Scientist: The design is a nanobody against a HEPN domain-containing protein.

The target sequence is: MKEAELLNERSKKFLKEAEDDIKKGFWDLAAFHLEQALQLKLKFLLAKKIGYFSKTHLLSELLREVKKVFPSLSKSLLKEKEKVEELELAYTGARYLPIKYSKEDVKKLLEFVKKAFREVEKHEG

The starting nanobody is: DVQLVESGGGLVQPGGSLRLSCAASGRTFSLRAMGWFRQAPGKEREFVVAILSSGATIDAVSLEGRFTISRDNAKNTVYLQINSLRPEDTAVYYCASSVRAKNFQRGKASPIDYWGQGTLVTVSS

A model of the two together, with the target as the first chain:
Amino acid sequence: MKEAELLNERSKKFLKEAEDDIKKGFWDLAAFHLEQALQLKLKFLLAKKIGYFSKTHLLSELLREVKKVFPSLSKSLLKEKEKVEELELAYTGARYLPIKYSKEDVKKLLEFVKKAFREVEKHEG
Amino acid sequence: DVQLVESGGGLVQPGGSLRLSCAASGRTFSLRAMGWFRQAPGKEREFVVAILSSGATIDAVSLEGRFTISRDNAKNTVYLQINSLRPEDTAVYYCASSVRAKNFQRGKASPIDYWGQGTLVTVSS
């Protein structure tokens, strides 16, 4: 319970950091923070509702876990599965070719993560 | 089930510029990662550049920013702008498509789902 609320607070901080990064022109860092925000928000939902979550860093694995408990939420987010994959790539290590972002590109990811936060909040209750 | 048709290849002088087009058939174009590979005579097909659904790009490091990808989702078309053309840019240029953006991040041809027939670019004086 206290661990779940800490995850939620951290997720909100990462979302705010991403917004600040976008303003500062740090668009690759913004994408990384957006991935962290969504990852922690999904872990928060699982921790709050079923008391545990996988320690995976992969959004795709987390959404598989979410599907087992909240299938409509998982379906809603996966309507834009390409954005889920793009966020997941922002977290991956330096052994892959780097992704180059414009401000417009990360704003699209920001809007997706904001929508995801609203959808999760509908299931918190 | 995507068909890809490249156009815009031709004979150009060193230092010149050329714009290639790739028309895609299919209703999921806006969801797909799109990219360009090239194959010079006697060489393996090599990665040039890709664009994600958000507009973010993945570049082959060795090409020094001379290659710019863009997409127009309304026309289901991807473009490759090639600047400062050099004789070593002579190759058949292939349009490529994948539903999984990760397949482009490795910079290799083998995981790519769909290919065009190619368009020839020849750079000679």

How does it sit?

Colleague: Nothing here is measured in a lab, so every structure and every effect is a computed prediction. Residues are numbered sequentially along each chain, not by an antibody scheme.

In the binder's CDR2, Ser53 and Ser54 hydrogen-bond to target Glu86, Thr57 pairs backbones with target Lys100, and Asp59 forms a salt bridge with that lysine. Binder Phe47 and Ile58 rest against target Leu97. In CDR3, Ala101 reaches target Glu85, while Gln105 and Arg106 lie against target Tyr96.

Scientist: What does changing leucine 31 to asparagine do?

Colleague: Predicted binding is about the same, so the starting design remains the current lead. Either side chain at this CDR1 position only grazes target Glu82. Binder Arg106 gains a hydrogen bond to target Tyr96, with no evident benefit.

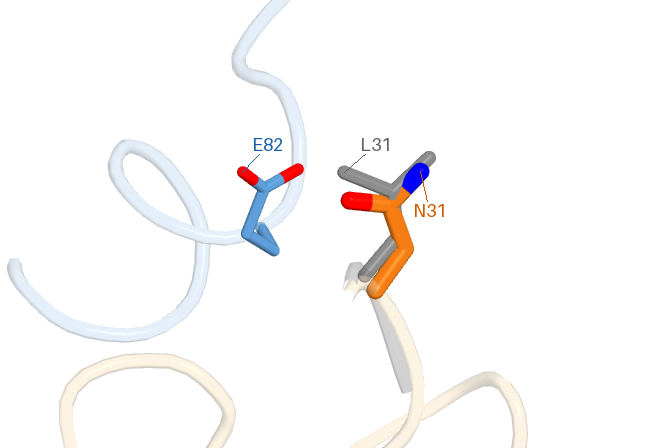
Leucine 31 to asparagine near target Glu82, with the old side chain gray, the new one orange and the target blue. Throughout, dashed lines are the polar contacts of just the one model drawn; some don't hold up in repeat predictions, and the text doesn't count them.

Scientist: And alanine 101 to glutamine?

Colleague: That candidate scores above the start and becomes the current lead. Alanine offered target Glu85 a backbone hydrogen bond. Glutamine bonds to Glu85 and the backbone of Glu82, and leans on Glu86, while binder Gln105 gains a bond to target Thr92. A long, neutral hydrogen-bond donor seems to suit this acidic helix.

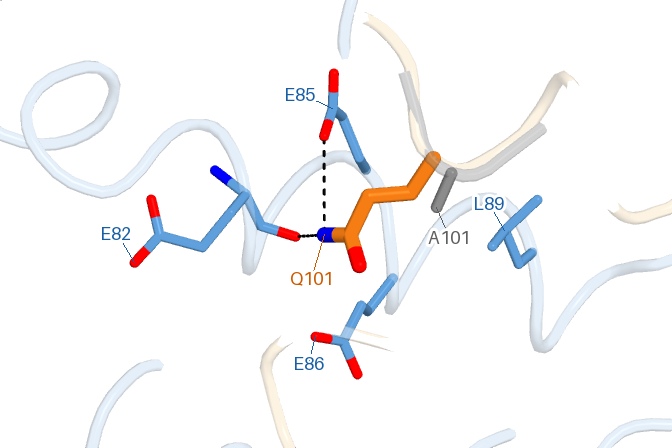
Alanine 101 to glutamine, with target Glu82, Glu85, Glu86 and Leu89.

Scientist: What about glutamine 101 to arginine?

Colleague: It is a far poorer predicted binder, with no reliable placement on the target. A positive charge looks attractive among glutamates, but arginine may be too large to reproduce glutamine's bonds.

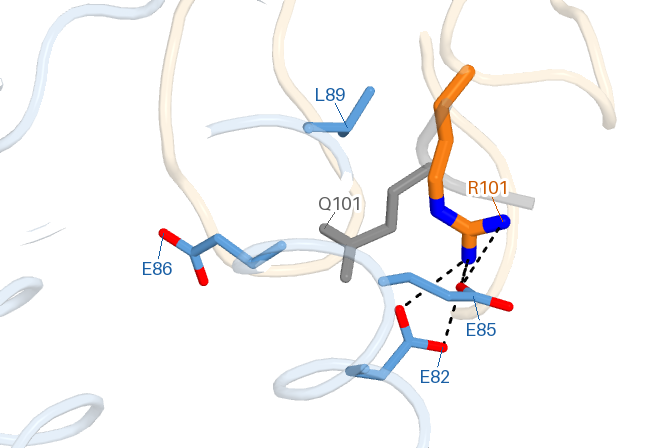
Glutamine 101 to arginine, with target Glu82, Glu85, Glu86 and Leu89.

Scientist: In CDR2, how does glycine 55 to histidine fare?

Colleague: The mutation is computed to be strongly unfavorable. Glycine only brushes target Asp105, yet with histidine the docking becomes uncertain. The ring may crowd the loop, or the turn may need backbone angles that glycine adopts most easily.

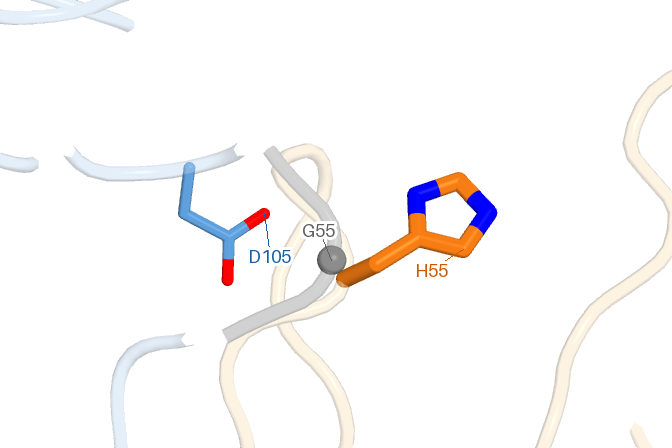
Glycine 55 to histidine near target Asp105.

Scientist: And arginine 100 to asparagine, in CDR3?

Colleague: Predicted binding is much stronger, making this the current lead, with Gln101 retained. Arginine hardly met target Glu85, whereas asparagine settles against it. Binder Lys102 also gains a salt bridge to target Glu88, though binder Leu52 loses contact with target Ile99. The smaller residue may let CDR3 seat better along the helix.

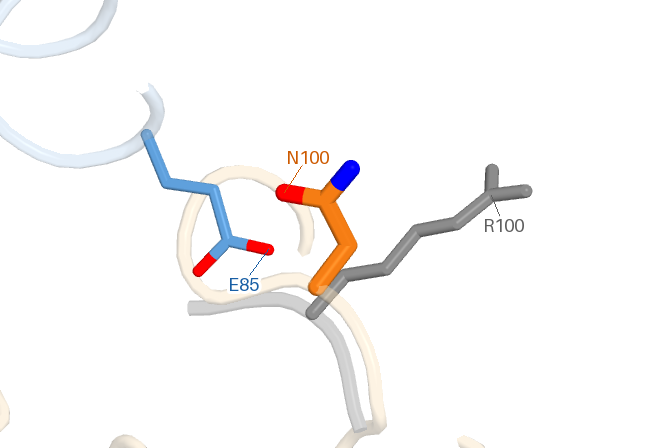
Arginine 100 to asparagine beside target Glu85.

Scientist: What happens with glycine 55 to serine?

Colleague: It scores far below the current lead. Serine skims target Asp105 as glycine did, but binder Ser53 loses its hydrogen bonds to target Glu86, and binder Leu31 leaves target Glu82. Gains at target Ile99 and Leu97 don't compensate. Trouble from so small a side chain suggests that loop shape matters here.

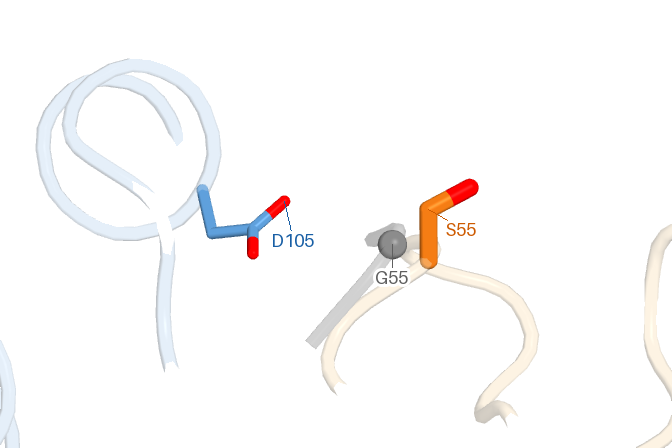
Glycine 55 to serine near target Asp105.

Scientist: How about leucine 31 to isoleucine?

Colleague: It scores level with the current lead, which stays. Leucine by now rests on target Glu82, and isoleucine does likewise, so branching seems to matter little here.

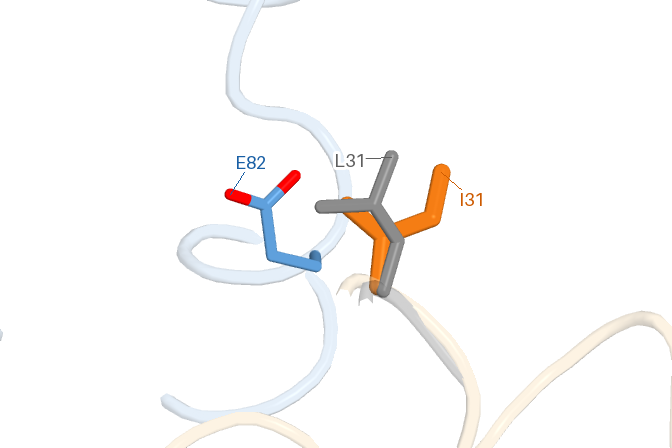
Leucine 31 to isoleucine beside target Glu82.

Scientist: And threonine 57 to histidine?

Colleague: Predicted binding is much weaker, and no dependable arrangement emerges. Threonine's link to target Lys100 runs backbone to backbone, but side chains influence backbone shape. Its branched side chain may favor the extended conformation that this pairing needs.

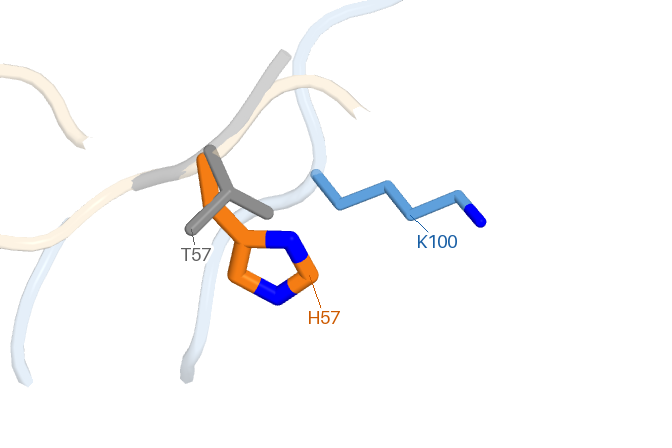
Threonine 57 to histidine near target Lys100.

Scientist: What does asparagine 100 to methionine give?

Colleague: A much poorer predicted binder. Methionine keeps no lasting hold on the target. Binder Gln101 stops packing against target Glu85, the salt bridge from binder Lys102 disappears, and binder Ser53 loses a backbone bond, although Leu52 regains target Ile99. As with arginine, a long side chain may seat the loop badly.

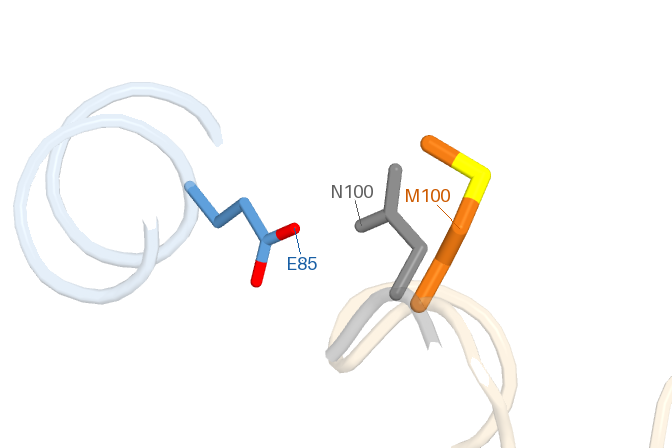
Asparagine 100 to methionine near target Glu85.

Scientist: And asparagine 100 to aspartate?

Colleague: This is computed to be highly unfavorable. Aspartate is nearly the same shape, yet it loses the contact with target Glu85, and binder Lys102 again parts from target Glu88. Repulsion from the glutamates is plausible, so small size alone isn't enough.

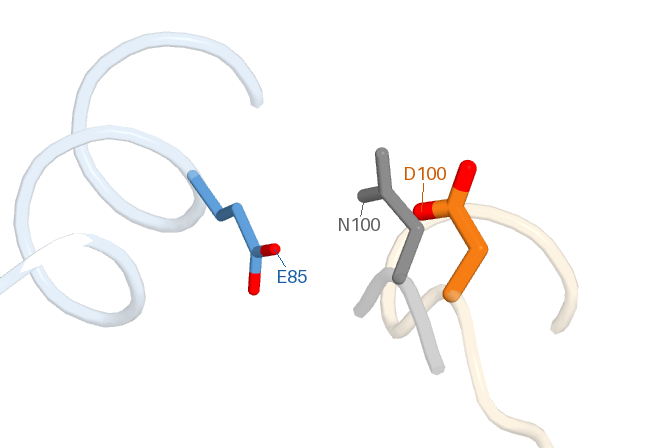
Asparagine 100 to aspartate near target Glu85.

Scientist: How does glutamine 101 to asparagine compare?

Colleague: It scores well below the current lead, without a convincing binding position. The amide is one carbon closer to the backbone, perhaps too close to span target Glu82 and Glu85 as glutamine does.

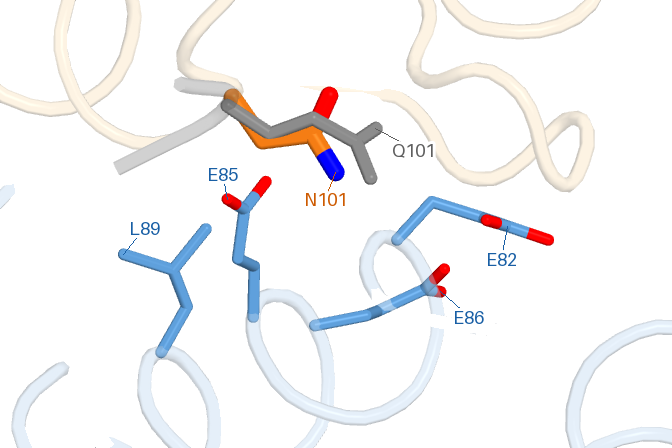
Glutamine 101 to asparagine, with target Glu82, Glu85, Glu86 and Leu89.

Scientist: And glutamine 101 to glycine?

Colleague: Predicted binding is far weaker, and the placement is again uncertain. Glycine removes the side-chain bonds and may loosen the loop. Alanine did dock in the starting design, so lost reach probably isn't the whole explanation.

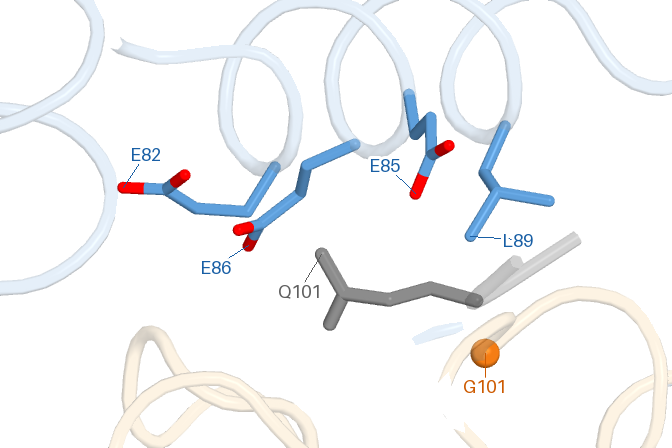
Glutamine 101 to glycine, with target Glu82, Glu85, Glu86 and Leu89.

Scientist: What about asparagine 103 to serine?

Colleague: It is a better predicted binder and becomes the current lead, keeping Asn100 and Gln101. Neither residue at this CDR3 position steadily touches the target. Binder Gln101 gains packing against target Glu82 and Glu86 and a backbone bond to Glu85, while giving up its bond to Glu82. Binder Asn100 leaves Glu85, and binder Ser53 loses a bond to Glu86. These mixed changes don't clearly explain the gain, which may come from loop shape.

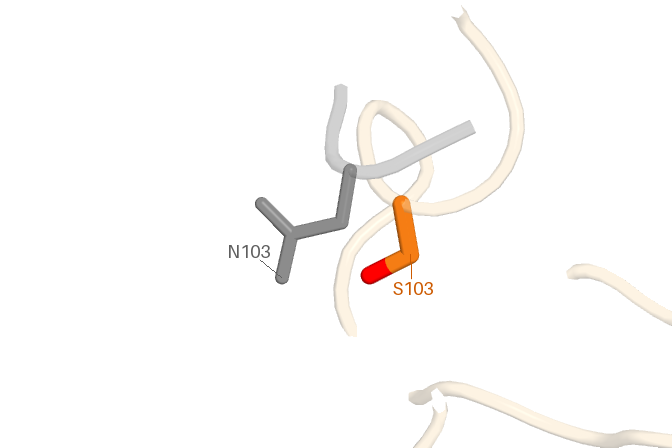
Asparagine 103 to serine, with no target residue near enough to draw.

Scientist: And arginine 106 to threonine?

Colleague: The mutation is computed to be roughly neutral, so arginine stays. Threonine still lies against target Tyr96 but lacks arginine's hydrogen bond to it, which suggests that bond adds little.

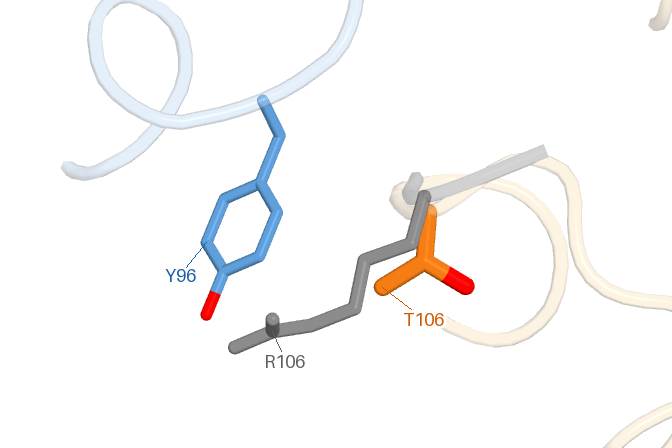
Arginine 106 to threonine beside target Tyr96.

Scientist: Back in CDR2, what about aspartate 59 to tryptophan?

Colleague: That candidate scores far below the current lead. By now aspartate has lost its initial salt bridge and only skirts target Leu97 and Pro98. Tryptophan just grazes Leu97, the binder shifts, and its Ile58 loses target Ile99. The large ring brings no useful new packing.

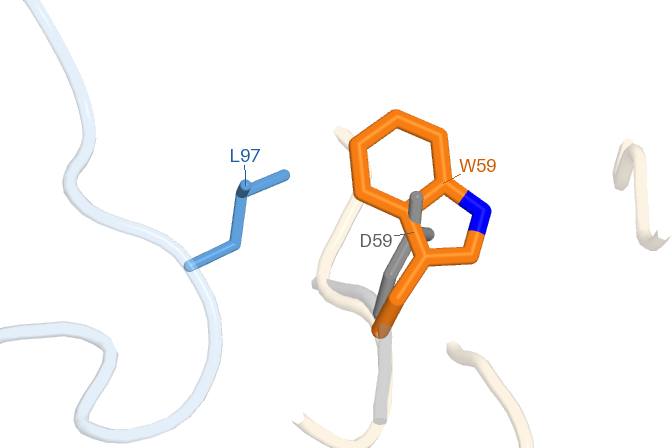
Aspartate 59 to tryptophan near target Leu97, with the old binder laid onto the new pose.

Scientist: And glycine 55 to proline?

Colleague: It is a much poorer predicted binder, with no trustworthy docking. Glycine's slight contact with target Asp105 seems too small a loss to explain that. Proline restricts the backbone, so this result, like those for histidine and serine, fits a turn that needs glycine.

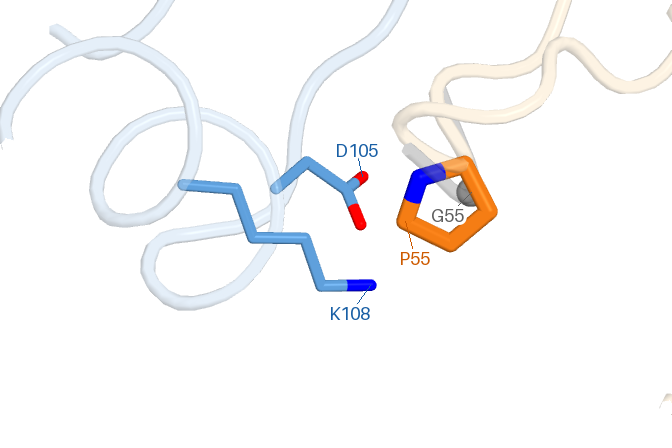
Glycine 55 to proline near target Asp105 and Lys108, with the variant laid onto the earlier design's pose.

Scientist: What does aspartate 59 to leucine do?

Colleague: Predicted binding is far weaker. Aspartate's faint contacts with target Leu97 and Pro98 give way to no stable contact, too small a change to explain the drop. Both hydrophobic replacements fare badly, so aspartate may help through its polarity or by supporting the loop.

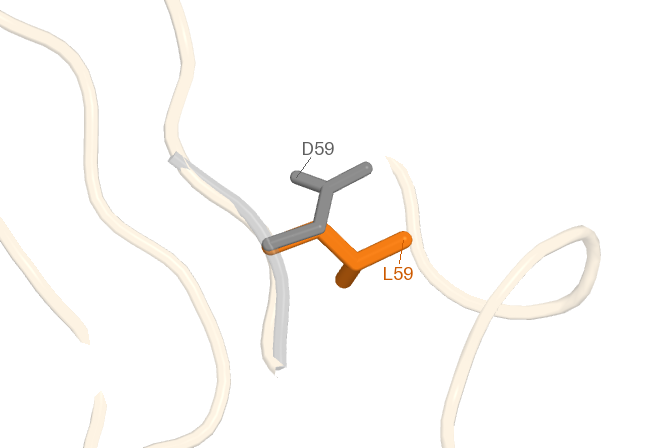
Aspartate 59 to leucine, with the old binder laid onto the new pose and no target residue near enough to draw.

Scientist: Which design is best overall?

Colleague: The one combining arginine 100 to asparagine, alanine 101 to glutamine and asparagine 103 to serine. It scores far above the start, with a confidently predicted interface.

Its sequence is: DVQLVESGGGLVQPGGSLRLSCAASGRTFSLRAMGWFRQAPGKEREFVVAILSSGATIDAVSLEGRFTISRDNAKNTVYLQINSLRPEDTAVYYCASSVNQKSFQRGKASPIDYWGQGTLVTVSS

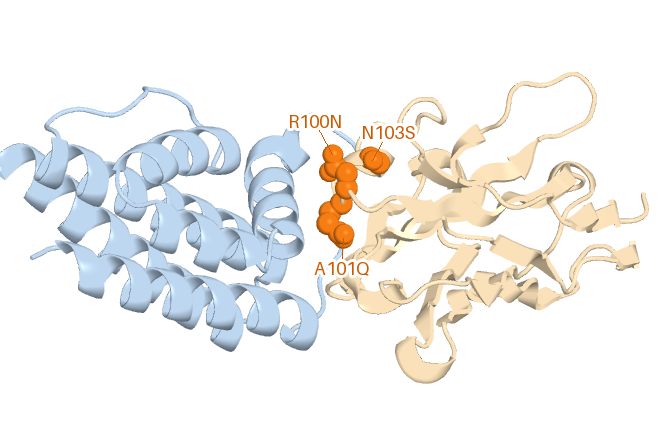
The final complex, with the target pale blue, the binder pale orange and the side chains that differ from the start as orange spheres.

Scientist: So what does this target want from a binder?

Colleague: Along the target's acidic helix, the predictions favor binder Gln101, a long neutral amide against Glu82, Glu85 and Glu86, and Lys102, whose positive charge meets Glu88. They also favor compact, neutral Asn100 and Ser103, which probably shape the loop, since neither ends up in steady contact.

On the target's neighboring loop, binder Phe47 and Ile58 supply hydrophobic cover for Leu97, while Gln105 and Thr57 pair backbones with Leu97 and Lys100. Small binder residues Ser54 and Ala56 bond to target Glu86 and Asp105 respectively. Of these, only Thr57 is varied, so the others' roles are inferred from contacts.

Binder positions 31 and 106 tolerate the changes tried. The predictions favor keeping Gly55, Thr57 and Gln101, and avoiding long or acidic side chains at 100 and hydrophobic ones at 59, because even a residue with little target contact can matter greatly.